# Mutating an antibody Fv against a Cellulomonas HIRAN domain-containing protein

The antibody covers a mixed surface of its target, a HIRAN domain-containing protein from Cellulomonas: a helical stretch rich in small side chains, strands bearing hydrophobic and charged residues, and the loops around them.

Target sequence: MQALVADGFLAAEAPALQTSIVAALDVRERAVPQPLRAELHVDRGAGDRLVLSWRNVVVGFVPPDRVAALAAQLPDRKAVVVVPGVVHPSGDIWRVWVGEEPADGFPAAPEGLDTLPVPEPTIAGLPIKLLRDRDADPHA

Starting Fv: VH: QVQLQESGPGLVKPSQTLSLTCSFSGFSDSLYSVTVGWIRQPSGKGLEWLAHIYRDDYNSYNPSLKSRLTISKDTSKNQVSLKITSVTAADTAVYFCARGGFEPSSFGSWGQGTLVTVSS VL: DIQMTQSTSSLSASVGDRVTITCRASQSIWFLVNWYQQKPGKAVKLLIYWADNLASGVPSRFSGSGSGTDYTLTISSLQQEDFATYFCQQTLFLSWTFGQGTKLEIK

All structures and binding effects described here are inferred by computation, not observed. Residues are numbered sequentially along each chain, not by an antibody scheme. Each step mutates the best design so far, called the parent.

## Step 1: heavy-chain F102->P

Heavy-chain F102->P leaves the modelled likelihood of binding about the same, and the parent stays. This CDR-H3 phenylalanine rests against target K78, whereas proline finds no lasting partner and the pose shifts. The ring's contact therefore seems dispensable.

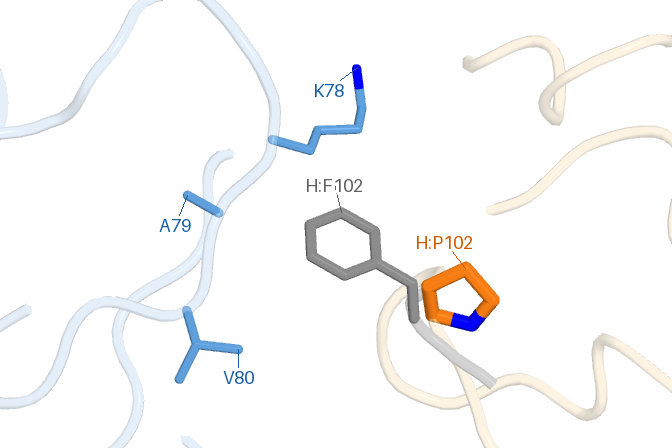
Heavy-chain F102->P near target K78, A79 and V80, with the old side chain gray, the new one orange and target residues blue. Throughout, dashed lines are the polar contacts of just the one model drawn; some don't hold up in repeat predictions, and the text doesn't count them.

## Step 2: heavy-chain D57->T and F102->V, light-chain S56->K

With heavy-chain D57->T and F102->V and light-chain S56->K, the design is far less likely to bind, by the model, and is dropped. In the parent, F102 lies against target K78, S56 grazes it, and D57 grazes target D26 and R30. The variant cannot be placed reliably, so contacts cannot explain the loss.

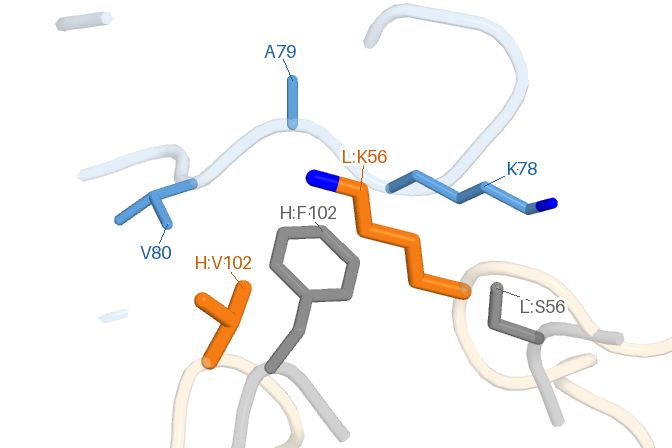
Heavy-chain F102->V and light-chain S56->K near target K78, A79 and V80.

## Step 3: heavy-chain E103->D, light-chain S28->D and N53->Q

Heavy-chain E103->D with light-chain S28->D and N53->Q makes binding less likely in the model, so the parent stays. E103 forms a salt bridge with target K78, while the other two only skim the target. The shorter aspartate might reach the lysine poorly, but the pose is uncertain and no mutation is isolated.

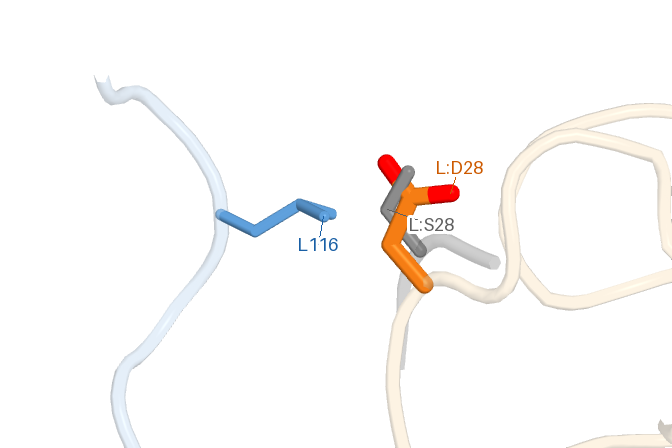
Light-chain S28->D near target L116.

## Step 4: light-chain W30->I

Light-chain W30->I is far more likely to bind, by the model, and becomes the parent. The CDR-L1 tryptophan spreads across target E13, R49, F61 and L116, and isoleucine keeps the hydrophobic partners F61 and L116.

The pose also shifts, giving target D26 a hydrogen bond from heavy-chain Y32 and a salt bridge from heavy-chain R55, although the like charge of heavy-chain D56 comes close. The smaller side chain may let the whole Fv settle more favorably.

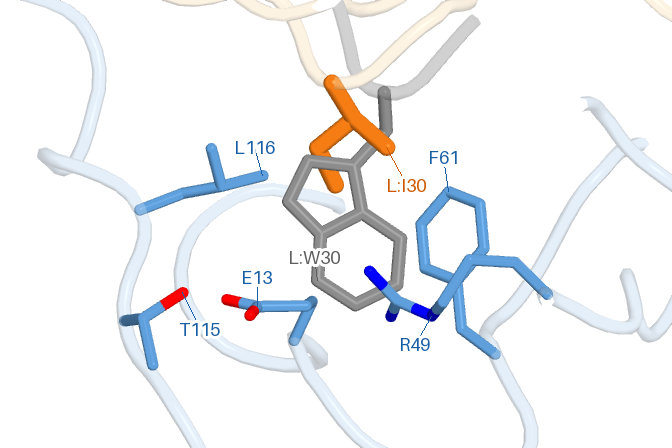
Light-chain W30->I among target E13, R49, F61 and L116.

## Step 5: heavy-chain G100->N and S106->Y, light-chain D52->S

The model finds binding more likely with heavy-chain G100->N and S106->Y and light-chain D52->S, and all are carried forward. Where glycine has no stable contact, N100 in CDR-H3 hydrogen-bonds to the backbone and side chain of target N56. Y106 finds no steady partner, and S52 loosens the contact with target A46. The new hydrogen bonds are a plausible cause, but the mutations are not tested separately.

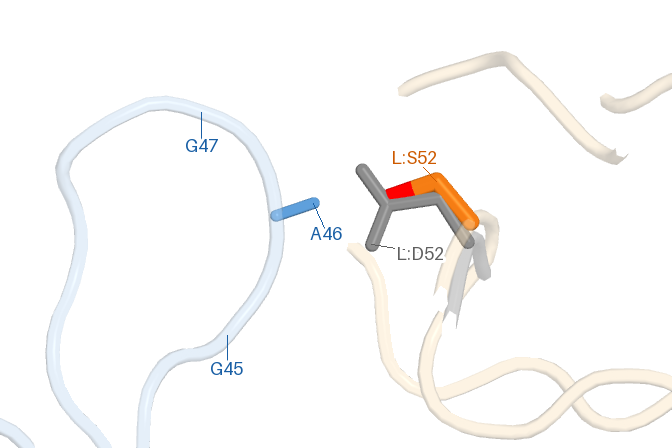
Light-chain D52->S near target G45, A46 and G47.

## Step 6: light-chain F31->Y

Light-chain F31->Y lowers the predicted likelihood of binding and is discarded. This CDR-L1 phenylalanine nestles among target G45, A46, R49, V51 and F61, while tyrosine retains only A46 and R49. Its hydroxyl probably fits poorly in a snug, partly hydrophobic site.

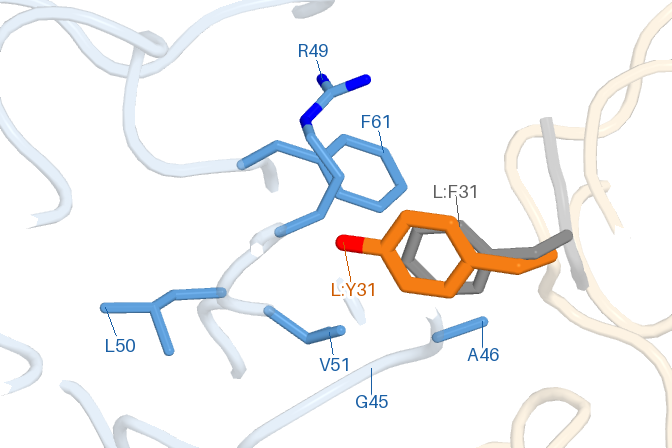
Light-chain F31->Y among target G45, A46, R49, V51 and F61.

## Step 7: heavy-chain E103->P

By the model, heavy-chain E103->P is more likely to bind, and it becomes the parent. The glutamate by now merely brushes target V80, so there is no salt bridge to sacrifice. Proline sits against target D43, while heavy-chain P104 gains target S53 and light-chain W50 gains target R44. The rigid ring may hold CDR-H3 in a complementary shape.

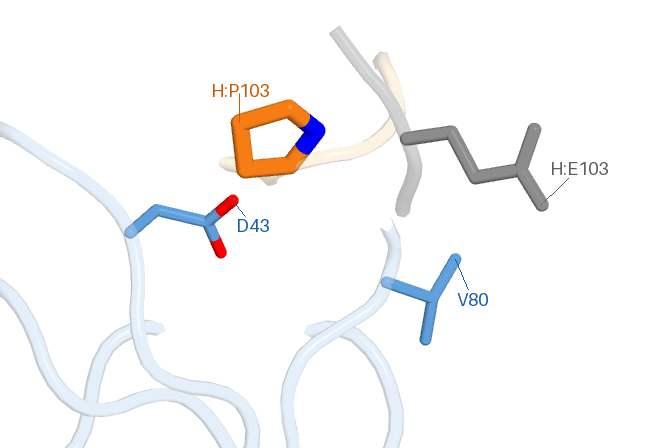
Heavy-chain E103->P near target D43 and V80.

## Step 8: heavy-chain F102->L, light-chain F31->G and L94->I

Combining heavy-chain F102->L with light-chain F31->G and L94->I makes binding far less likely in the model, and the parent stays. The pose shifts, L102 only grazes target H41, and I94 loosens from target T19 and S20. Glycine vacates the ring's site beside target V51 and F61, which is probably costly, though the effects cannot be separated.

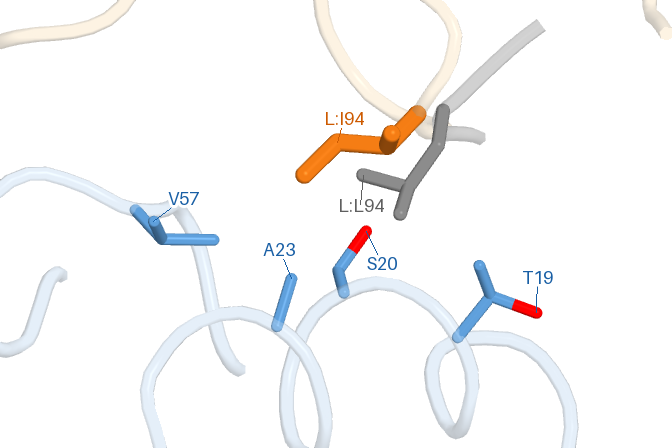
Light-chain L94->I near target T19, S20, A23 and V57.

## Step 9: heavy-chain D56->S

Heavy-chain D56->S is about as likely to bind as the parent, by the model, and is not kept. In CDR-H2, serine preserves the packing with target D26 and V27 and the hydrogen bond to the V27 backbone. It also removes a negative charge beside D26 and adds a backbone hydrogen bond with target R30. The contacts do not explain why this brings no gain.

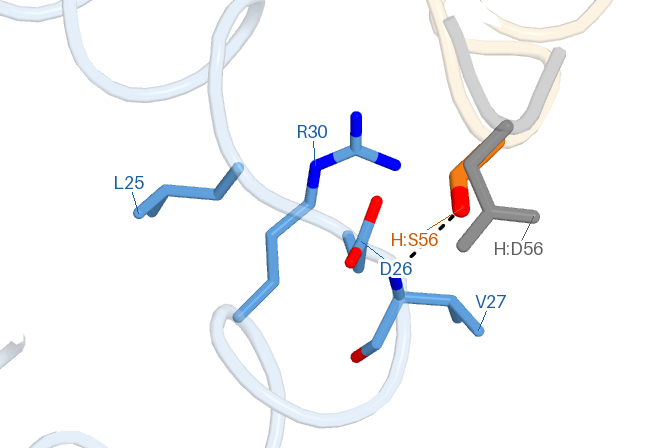
Heavy-chain D56->S near target D26, V27 and R30.

## Step 10: heavy-chain G101->S

Binding is predicted to be less likely with heavy-chain G101->S, so glycine stays. Its backbone hydrogen bond to target N56 disappears, as does the bond from heavy-chain N100 to that residue's backbone. Glycine may permit a CDR-H3 conformation that a side chain disfavors.

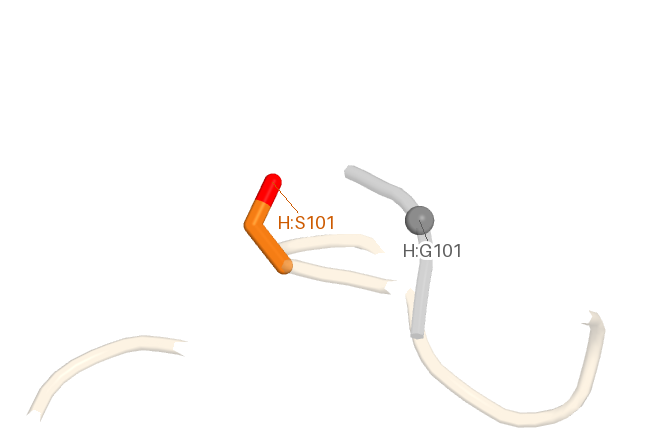
Heavy-chain G101->S, with the old binder laid onto the new pose and no target residue close enough to draw.

## Step 11: light-chain L94->Y

Light-chain L94->Y hardly changes the modelled likelihood of binding, and leucine stays. In CDR-L3, tyrosine keeps target T19 but loses S20. Gains and losses elsewhere may offset each other.

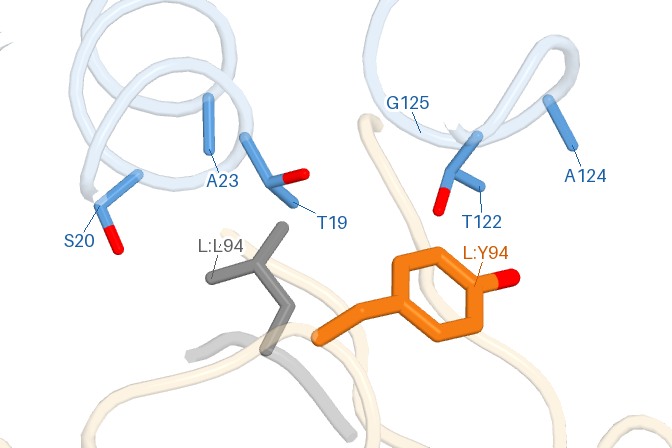
Light-chain L94->Y near target T19, S20 and A23.

## Step 12: heavy-chain R55->Q and F102->E, light-chain S28->F

Heavy-chain R55->Q and F102->E with light-chain S28->F leave binding about equally likely in the model, and none is kept. Q55 gives up the salt bridge to target D26 but hydrogen-bonds to the backbone of target A24. E102 leaves target H41, while F28 settles against target L116. The new contacts may compensate for the lost ones.

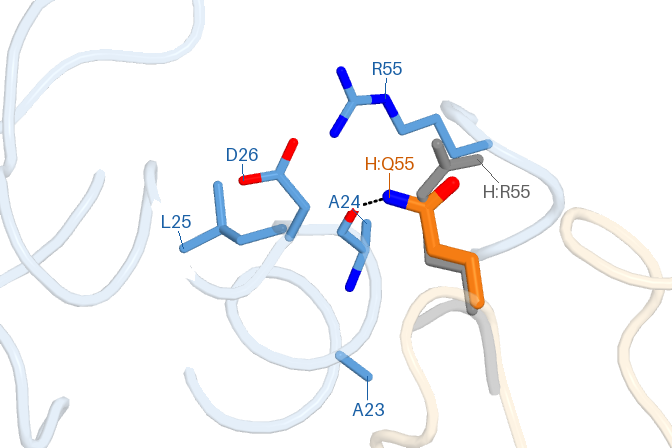
Heavy-chain R55->Q near target A24, D26 and R55.

## Step 13: heavy-chain Y58->L and N59->T, light-chain F93->Y

The model rates heavy-chain Y58->L and N59->T with light-chain F93->Y about as likely to bind as the parent, which stays. In a shifted pose, L58 retains the tyrosine's partners, target V22, A23 and R30, and adds target L130, which T59 brushes. Y93 keeps target P119, loses A16 and hydrogen-bonds to the P117 backbone. Both sites appear to accept other large, uncharged side chains.

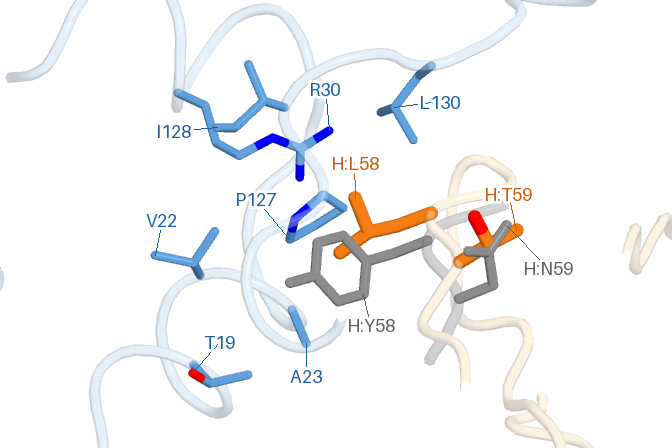
Heavy-chain Y58->L and N59->T near target V22, A23, R30 and L130.

## Step 14: heavy-chain R55->S and P103->S, light-chain I30->F

With heavy-chain R55->S and P103->S and light-chain I30->F, the design is far less likely to bind, by the model, and is dropped. S55 loses the salt bridge to target D26, and S103 loses target D43. F30 adds target R49, recreating the earlier tryptophan's contacts, while the hydrogen bonds from heavy-chain Y32 and N100 disappear. Any of these changes may contribute.

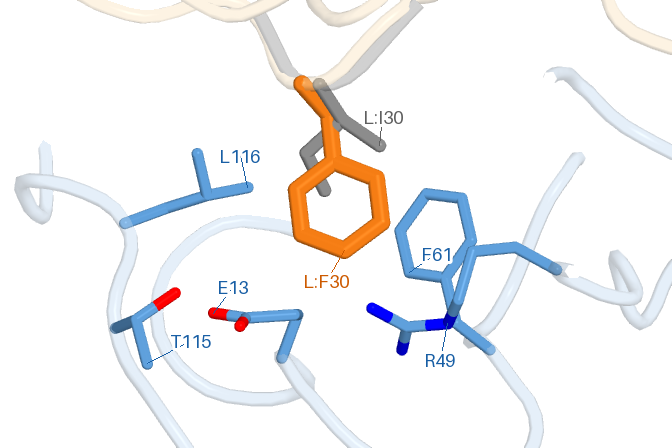
Light-chain I30->F among target E13, R49, F61 and L116.

## Step 15: light-chain I30->H

Light-chain I30->H leaves the predicted likelihood of binding level, and isoleucine stays. Histidine keeps target F61 and L116 and exchanges packing against target E13 for a hydrogen bond to R49. A small polar ring thus seems tolerable here.

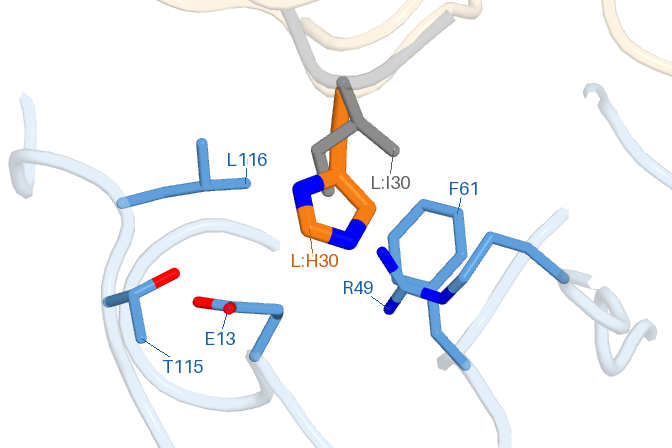
Light-chain I30->H among target E13, R49, F61 and L116.

## Step 16: light-chain L94->K

Light-chain L94->K is about as likely to bind, by the model, and is not kept. Lysine retains target T19 and forms a salt bridge with target D135. Losses elsewhere, including the bond from heavy-chain N100 to target N56, may cancel the benefit.

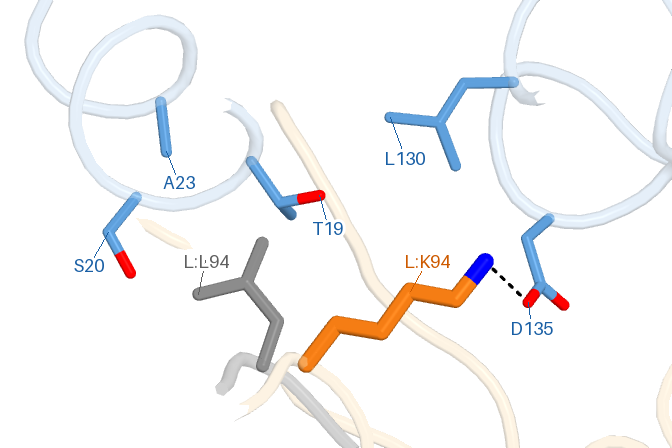
Light-chain L94->K near target T19, S20 and D135.

## Step 17: heavy-chain Y58->R

Heavy-chain Y58->R makes binding less likely in the model, so tyrosine stays. Arginine abandons the packing against target V22, A23 and R30 and hydrogen-bonds to the backbones of target A23 and R55. The pose shifts, and heavy-chain Y32 loses its bond to target D26. The new polar contacts apparently do not repay these losses.

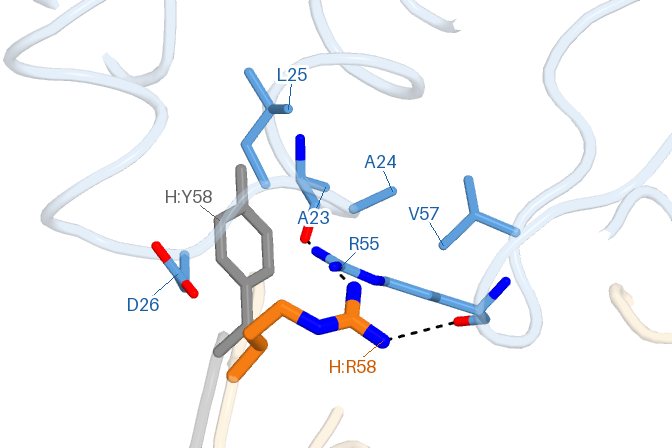
Heavy-chain Y58->R near target A23, A24, D26 and R55, with the old binder laid onto the new pose.

## The final design and what the target wants

The best design comes from step 7 and is far more likely to bind than the start, by the model. It carries heavy-chain G100->N, E103->P and S106->Y and light-chain W30->I and D52->S, and its interface is predicted with confidence.

Final Fv: VH: QVQLQESGPGLVKPSQTLSLTCSFSGFSDSLYSVTVGWIRQPSGKGLEWLAHIYRDDYNSYNPSLKSRLTISKDTSKNQVSLKITSVTAADTAVYFCARNGFPPSYFGSWGQGTLVTVSS VL: DIQMTQSTSSLSASVGDRVTITCRASQSIIFLVNWYQQKPGKAVKLLIYWASNLASGVPSRFSGSGSGTDYTLTISSLQQEDFATYFCQQTLFLSWTFGQGTKLEIK

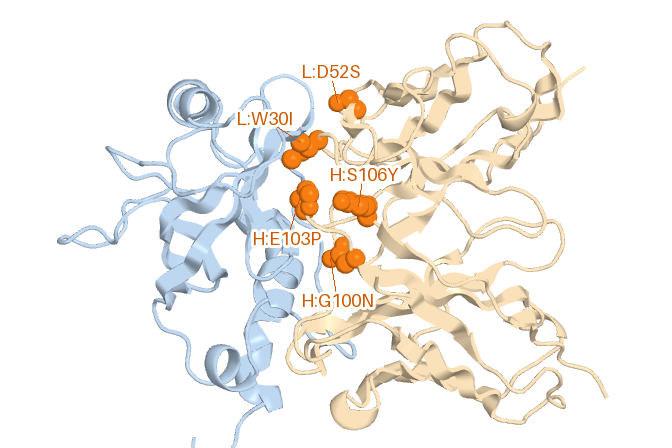
The final complex, with the target pale blue, the binder pale orange and side chains that differ from the start as orange spheres.

On the light chain, the predictions favor phenylalanine at 31, against target V51 and F61, and a medium-sized residue such as isoleucine or histidine at 30, against target F61 and L116. On the heavy chain, they favor glycine at 101 beside asparagine at 100, both bonded to target N56, and proline at 103 against target D43. Heavy-chain 58 suits a large, uncharged side chain over target V22 and A23.

Heavy-chain 56 and light-chain 94 appear tolerant, and an added hydrogen bond or salt bridge does not assure a predicted gain. The model disfavors tryptophan at light-chain 30, tyrosine and probably glycine at light-chain 31, serine at heavy-chain 101 and arginine at heavy-chain 58.